User: I want to understand what makes a binder better against one target, the MobA-like NTP transferase domain-containing protein from Enterobacterales.
Target sequence: MATDQADALILAAGLSSRMGSWKMMLPYRQGTILDAAINNALGFCSRVVLVTGYRGDELHQRYSGYAQICLVANADYHQGMFSSIRCGVQHIESQHFFLALGDMPCISSSIYAQLWQQRGDYCLIPRFAGGKGHPVLLPQRLIETVQRATPEQNMKQIIQSDEPRYLAVENPAIHWDIDTPEQYRQLPQSVNA
Starting binder, a 63-residue minibinder: SFKEALLEFIDRNEDALEEQGFESEFLEALRSDLENEPEFSEEEKERIAREYRELFQEVLEAQ

Computed backbone of the complex, before any changes:
Amino acid sequence: MATDQADALILAAGLSSRMGSWKMMLPYRQGTILDAAINNALGFCSRVVLVTGYRGDELHQRYSGYAQICLVANADYHQGMFSSIRCGVQHIESQHFFLALGDMPCISSSIYAQLWQQRGDYCLIPRFAGGKGHPVLLPQRLIETVQRATPEQNMKQIIQSDEPRYLAVENPAIHWDIDTPEQYRQLPQSVNA
Amino acid sequence: SFKEALLEFIDRNEDALEEQGFESEFLEALRSDLENEPEFSEEEKERIAREYRELFQEVLEAQ
Repeated sequence: MATDQADALILAAGLSSRMGSWKMMLPYRQGTILDAAINNALGFCSRVVLVTGYRGDELHQRYSGYAQICLVANADYHQGMFSSIRCGVQHIESQHFFLALGDMPCISSSIYAQLWQQRGDYCLIPRFAGGKGHPVLLPQRLIETVQRATPEQNMKQIIQSDEPRYLAVENPAIHWDIDTPEQYRQLPQSVNA
Repeated sequence: SFKEALLEFIDRNEDALEEQGFESEFLEALRSDLENEPEFSEEEKERIAREYRELFQEVLEAQ
């Protein structure tokens, strides 16, 4: 029996000056923002590649010992999000994989499932109310393109060059990343309410 | 300074903050960043400290 396997590449490497240093470890529901992002992905995906940078040793301690989590340290995280994507894609094993953000705790497992059902030889981007969101579903062949990219390129440019497709989803959470204290306060069912 | 005020607030309220879900590792990371992180200017550290003090105050008052 063939096992459907989906890897999620989750970016958790960035330094954020808007909310201070470590917004992904703010409490949310029964854990942290990052816990929720990971658990939601693992609700559908068989495996997470977690790319760390800022205070990565502490994240590695937190998530060590979980067979479904592949921890990847990006020593060059100061170079920006694209450096973390390049670092993490080397560890993708599935024929399609999700690109997800560690500061988006409300992306449900059903969103992952909906995108997966429509996978093909193209990038697939969720949309709600005309706006693009995350996670993005990518074919494995894009990894070589990412590895060959120049420092002037970014992931948005690579995806757009590959003529992406869009899937309408009925969930605004695909837009919800946490950059400010106000956005944190507005999250549904905050543990600290 | 806002930094000094926040660190004293955390020291006085650590148990209450932990009861609200702010793990000790998070609180120590915040302290270390305000004291030692070279990527933050002193102006950024003061802003971060002010914003976290406001957040913590609101969370504890909502009890």
How does this design sit before anything changes?

Expert: It lies across loops and helices of the target, using its helices 2 and 3 and the loops beside them. The binder's F22 and F26 cover a greasy patch made by the target's W22, M25, L26 and P27. In helix 2, A29 sits against the target's W22 and R55, and D33 bonds with Y54 and R55. In helix 3, R47 reaches the backbone of the target's S17 and R18, Y52 covers M19, and L55 and E58 meet Y184 and R185. All of this is computed, not measured: a model predicts each structure, and each effect on binding is judged from how that model rates the interface.

User: Trial 1 pairs two mutations, E23I and L55F. The binder's E23, in a loop, forms a salt bridge with the target's R62, and L55, in helix 3, rests against Y184 and R185. What happens?

Expert: The double mutant ranks lower, so the starting design remains the working design. Neither I23 nor F55 is placed with confidence. Perhaps the bulkier F55 fits less well where leucine sat, but the trial cannot say which mutation does the harm.

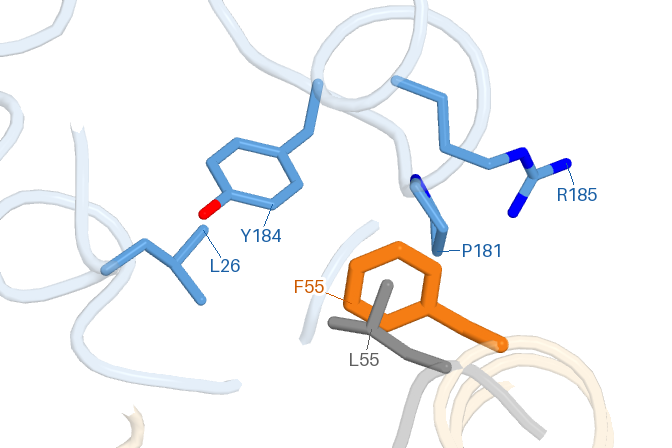
Close-up of L55F near the target's L26, P181, Y184 and R185, with the old side chain gray, the new one orange and the target's residues blue. These views use one predicted model apiece and draw its polar contacts as dashes; only those that persist from model to model count as bonds in the text.

User: Trial 2 combines F22E and S32Y. The binder's F22 is a loop residue lying on the target's L26 and P27, while S32, in helix 2, only grazes R55. How does the pair do?

Expert: It comes out behind in the prediction and is not kept. The model has no reliable position for either new side chain. A likely factor is that E22 puts a charge where an aromatic ring had covered greasy residues, though S32Y could share the blame.

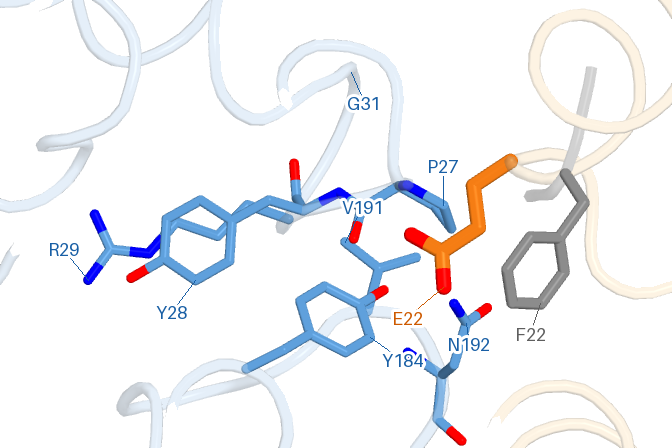
Close-up of F22E, laid onto the earlier design's pose, with the target's P27, Y28, R29, G31, Y184, V191 and N192.

User: Trial 3 returns to position 23 with a single mutation, E23L. It removes the acid that pairs with the target's R62. Does the prediction move?

Expert: Predicted affinity rises, and E23L enters the working design. L23 makes only light contact with the target's M25, T32 and R62. Elsewhere, the binder's D33 now bonds to the backbone of S21 and F40 rests on S16, while I48 loses its contact with G20. My inference is that a greasy side chain beside M25 can make up for the lost salt bridge.

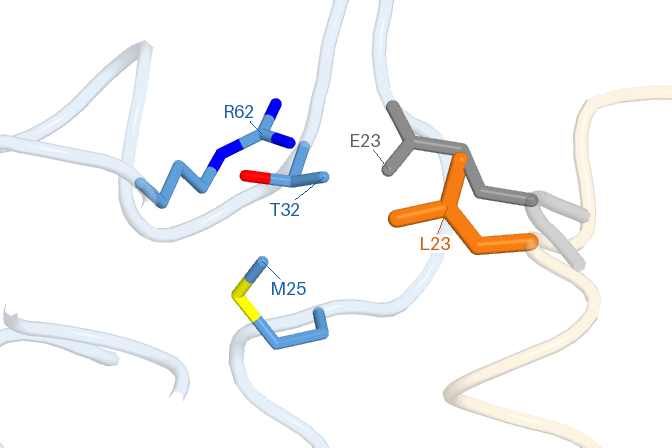
Close-up of E23L with the target's M25, T32 and R62.

User: Trial 4 is D33H, in helix 2. In the working design, the D33 side chain hydrogen-bonds to the target's S21, both side chain and backbone, and to Y54. What does histidine do there?

Expert: It ranks much lower, and D33 stays. H33 has no dependable placement in the model. Histidine lacks aspartate's full negative charge and is larger, so it probably cannot replace that set of hydrogen bonds. As the only mutation in the trial, it carries the whole loss.

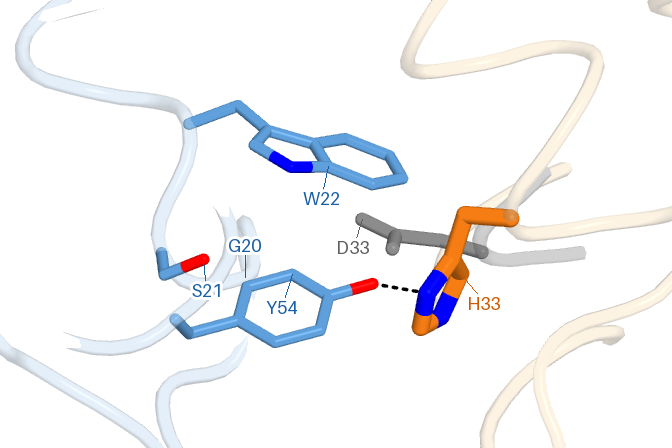
Close-up of D33H with the target's G20, S21, W22 and Y54.

User: Trial 5 is Y52R, in helix 3. Y52 lies against the target's M19 and hydrogen-bonds to its backbone. Where does arginine land?

Expert: Far behind the working design, which is unchanged. The model is unsure where R52 goes. Arginine is long and charged and has no aromatic ring, so the likely loss is the ring's cover over M19.

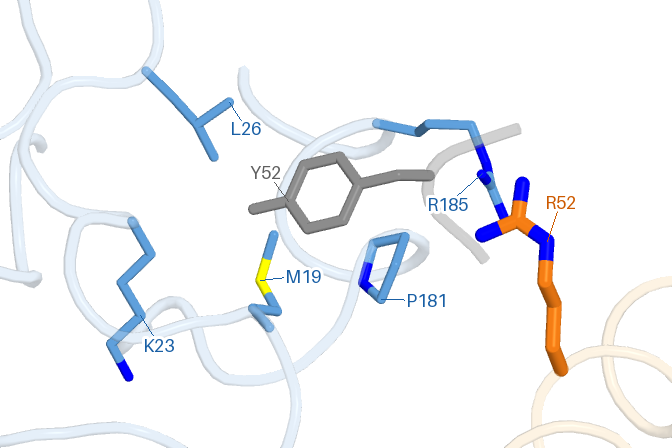
Close-up of Y52R, laid onto the earlier design's pose, with the target's M19, K23, L26, P181 and R185.

User: Trial 6 joins F22W and L55Q. F22 still covers the target's L26 and P27, and L55 still rests on Y184 and R185. One mutation enlarges an aromatic ring, and the other swaps a greasy side chain for a polar one. The result?

Expert: Predicted affinity falls sharply, and neither mutation is carried forward. Both new residues lack a trustworthy position. Glutamine is less greasy than leucine, which may cost contact at position 55, but W22 may be equally at fault; the pair hides their separate effects.

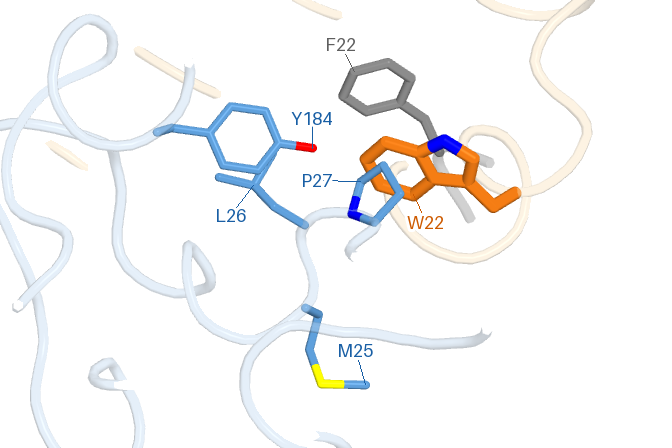
Close-up of F22W, laid onto the earlier design's pose, with the target's M25, L26, P27 and Y184.

User: Trial 7 makes S32D and R47E together. S32, in helix 2, just grazes the target's R55. R47, in helix 3, hydrogen-bonds to the backbone of S17 and R18 and lies along R18. How does the exchange turn out?

Expert: The pair ranks higher and becomes part of the working design. D32 now forms a salt bridge with the target's R55, while E47 has no lasting contact at all. The likely theme is charge: an acid arrives opposite one arginine, and a binder arginine leaves the neighborhood of another. How much each mutation adds is not shown here.

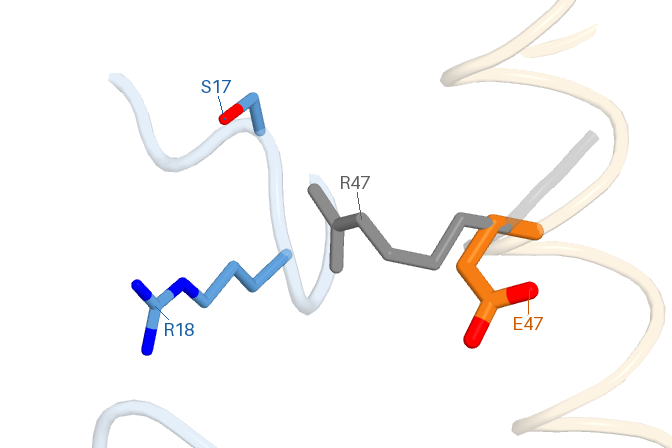
Close-up of R47E with the target's S17 and R18.

User: Trial 8 tries E47R with K3R. At this point neither the binder's E47 nor its K3, in helix 1, has a steady contact with the target. What follows?

Expert: A steep drop in rank, so E47 and K3 both stay. R47 regains hydrogen bonds to the backbone of the target's S17 and R18, but its positive charge also sits close to that of R18. Repulsion there is a reasonable inference. R3 still touches nothing on the target, and its share of the loss is unknown.

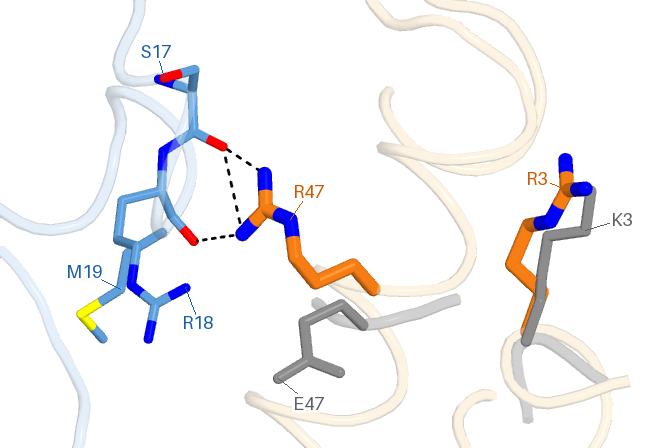
Close-up of E47R and K3R with the target's S17, R18 and M19.

User: Trial 9 is E25M alone. The binder's E25, in helix 2, lies against the target's W22. Does a greasy side chain help beside that ring?

Expert: Not by itself: the mutant comes out behind, and E25 stays. M25 of the binder keeps W22 and adds contact with the target's E58, while the binder's E44 and I48 lose their contacts with S17. The new contacts look favorable, so they do not explain the result.

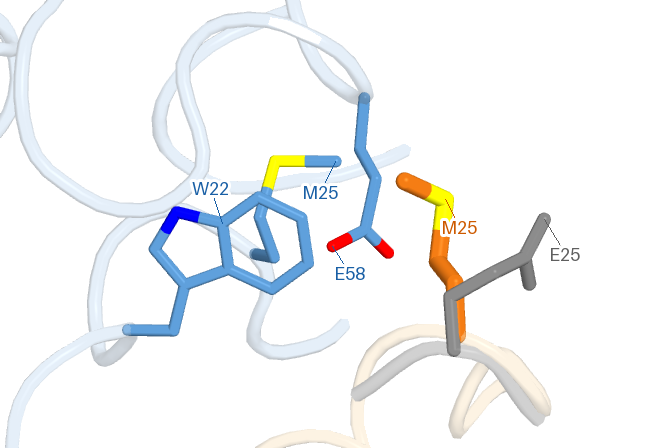
Close-up of E25M with the target's W22, M25 and E58.

User: Trial 10 keeps E25M but adds E47R. The starting points are E25 against the target's W22 and E47 without a steady contact. And this combination?

Expert: It ranks far lower and is dropped. The binder's M25 still covers W22, and R47 again bonds to the backbone of the target's R18 with like charges close together. That clash of charge probably contributes, on top of whatever E25M costs.

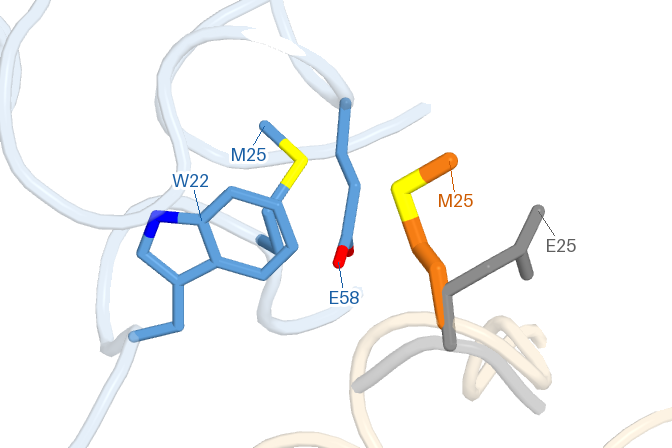
Close-up of E25M, in the trial that also carries E47R, with the target's W22, M25 and E58.

User: Trial 11 is E47R with nothing else. E47 still has no steady contact with the target. What does the single mutation show?

Expert: Predicted affinity falls, plainly but less steeply than in the two combinations, and E47 is kept. R47 bonds to the backbone of the target's S17, yet the design still loses ground. So glutamate is favored over arginine here even without a contact of its own, most likely because the target's R18 is nearby.

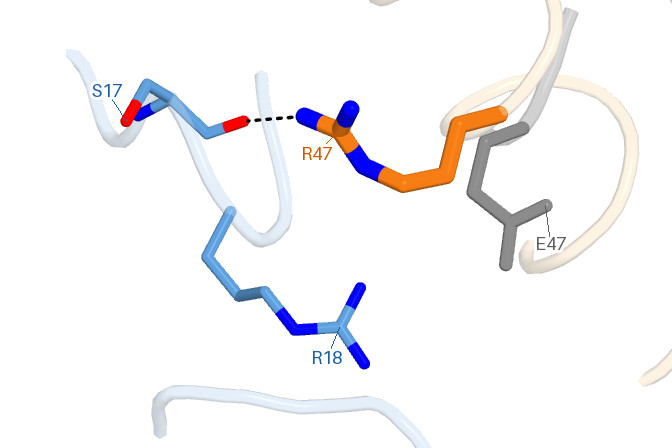
Close-up of E47R with the target's S17 and R18.

User: Trial 12 brings E25M back, this time with E35R. E25 lies on the target's W22; E35, also in helix 2, has no steady contact with the target. Where does this pair rank?

Expert: Ahead of the working design, so both mutations are carried forward. The binder's M25 rests on W22 as before, and R35 touches nothing steadily. Several contacts around the binder's E39, F40 and E44 disappear. The contacts do not explain the gain. E25M alone ranked lower, so E35R seems to matter, either by itself or through the pairing, but it has not been tried alone.

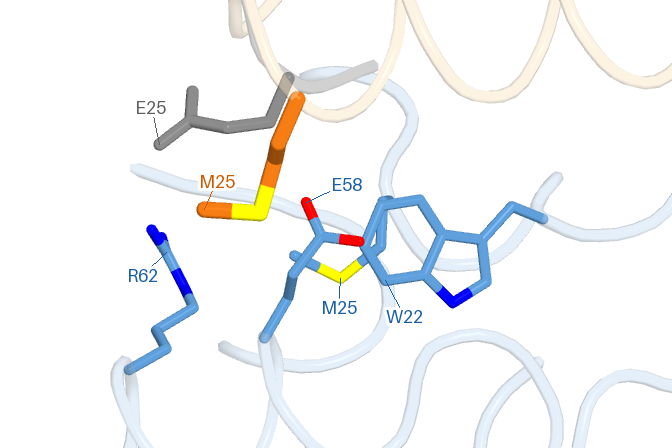
Close-up of E25M, in the trial that also carries E35R, with the target's W22, M25, E58 and R62.

User: Trial 13 changes two neighbors in the loop, F22Y and L23K. F22 covers the target's L26 and P27, and L23 lightly touches M25, T32 and R62. What comes of it?

Expert: The pair falls far behind, and the loop stays as it was. Neither Y22 nor K23 is placed with confidence. K23 would bring a positive charge toward the target's R62, a plausible problem, but F22Y cannot be cleared.

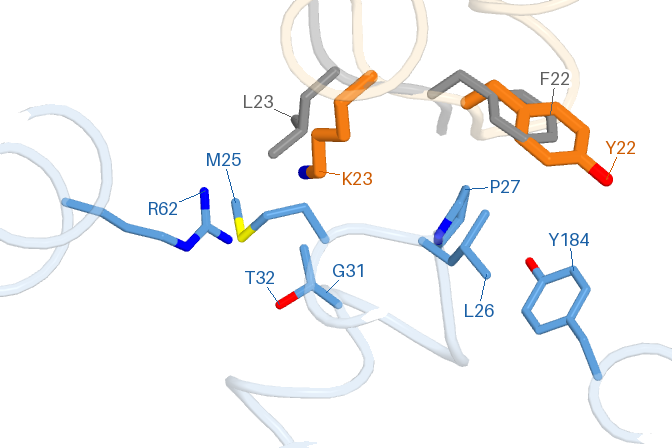
Close-up of F22Y and L23K with the target's M25, L26, P27, G31, T32, R62 and Y184.

User: Trial 14 is A29Y. This small helix 2 residue sits against the target's W22 and R55. Is there room to gain by going large?

Expert: The prediction says no: it ranks much lower, and A29 stays. Yet Y29 gains contacts, touching the target's W22, R55 and E58 and hydrogen-bonding to E58. The binder's D33 and E37 pick up partners too. More contacts, then, do not guarantee a better rank. Tyrosine's bulk may strain a close fit, but the contact list does not show that.

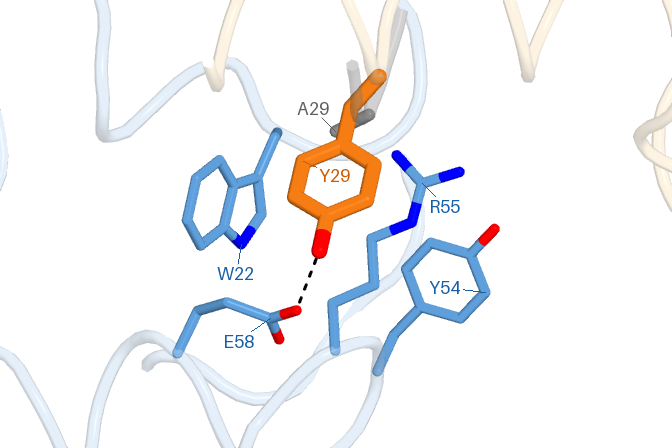
Close-up of A29Y with the target's W22, Y54, R55 and E58.

User: Trial 15 joins Q20N and D33E. Q20, in helix 1, grazes the target's P27, and D33 hydrogen-bonds to S21 and its backbone. Both mutations keep the general chemistry and alter length. How do they fare?

Expert: Badly: the double mutant ranks far lower and is set aside. The model has no firm position for N20 or E33. E33 keeps the negative charge, so its extra length is the likelier trouble at that position, with Q20N as a possible accomplice.

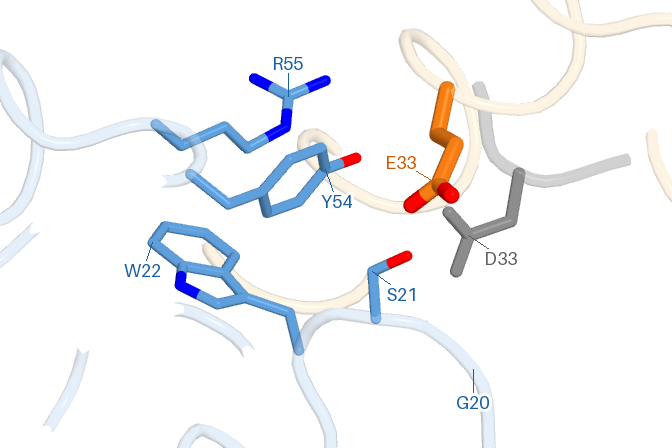
Close-up of D33E, laid onto the earlier design's pose, with the target's G20, S21, W22, Y54 and R55.

User: Trial 16 is E51D, in helix 3. E51 rests against the target's P181. What does a shorter acid do?

Expert: It moves the design ahead in the prediction, and D51 joins the working design. D51 keeps P181 and gains a salt bridge with the target's R18; the binder's E47 now pairs with R18 as well. Two acids meeting one arginine is the probable source of the gain.

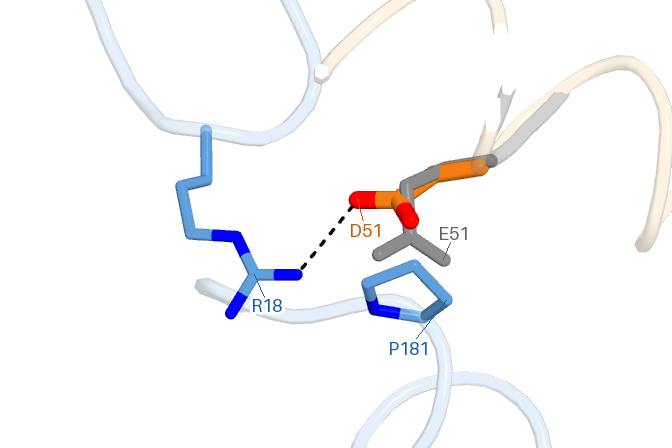
Close-up of E51D with the target's R18 and P181.

User: Trial 17 pairs F22I with I48F. F22 lies on the target's L26 and P27, and I48, in helix 3, brushes S17, R18 and G20. Does trading the sizes around work?

Expert: No, predicted affinity drops by a wide margin, and both original residues remain. I22 and F48 are left without a clear position. Isoleucine gives up the aromatic ring, and F48 may be too bulky for its spot, but the two effects cannot be separated.

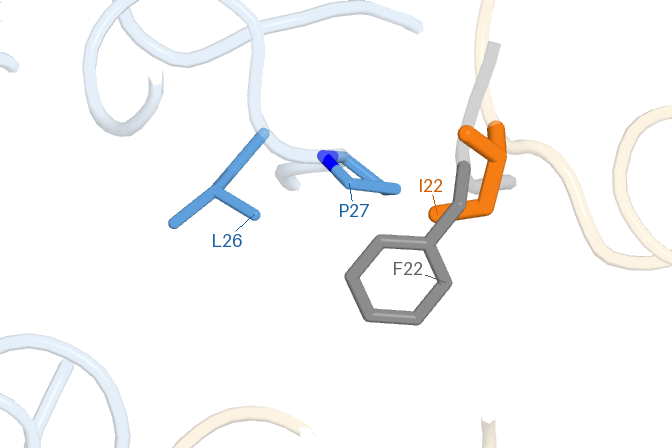
Close-up of F22I with the target's L26 and P27.

User: Trial 18 is E47M. E47 now holds a salt bridge with the target's R18. What if that charge becomes a greasy side chain?

Expert: The mutant ranks far lower, so E47 stays. M47 merely brushes the target's R18, and the binder's E39 loses its hydrogen bond to S16. The missing negative charge opposite R18 is the simplest explanation.

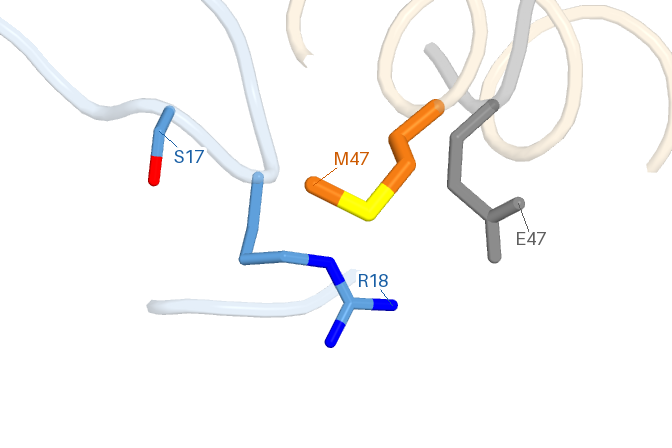
Close-up of E47M with the target's S17 and R18.

User: So where does the working design end up?

Expert: The best design is the one from trial 16, which carries E23L, E25M, S32D, E35R, R47E and E51D. It ranks far ahead of the starting design, with a confidently predicted interface, though whether it truly binds is unknown.
Final binder: SFKEALLEFIDRNEDALEEQGFLSMFLEALRDDLRNEPEFSEEEKEEIARDYRELFQEVLEAQ

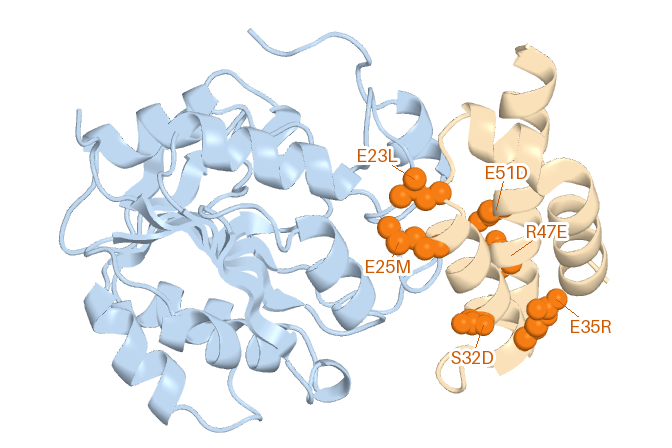
The whole final complex, with the target pale blue, the binder pale orange and the side chains that differ from the start shown as orange spheres.

User: What does this target want from a binder?

Expert: The predictions favor a greasy anchor with acids placed around it. The binder's F22 and F26 cover the target's W22, M25, L26 and P27. Glutamate, tryptophan, tyrosine and isoleucine at position 22 all ranked lower, but always beside a second mutation, so keeping phenylalanine is sensible rather than proven. Leucine is favored at 23. At 55, leucine also looks worth keeping, though phenylalanine and glutamine were tried only in pairs.

Around that anchor, the target's arginines call for negative charge. E47 and D51 both meet R18, and at 47 arginine and methionine each ranked lower as single mutations. D32 pairs with R55 and E58 with R185; S32D arrived together with R47E, so its own value is uncertain, and E58 was never varied.

Some positions call for a precise shape. D33 bonds to S21, and histidine there was costly; glutamate also failed, alongside Q20N. Y52 should keep its ring over M19, and A29 should stay small, since tyrosine lost heavily despite its added contacts.

The predictions advise against positive charge near R18, bulk at 29, and judging a mutation by its contact count. Methionine at 25 is favored only together with E35R, for reasons the contacts leave open.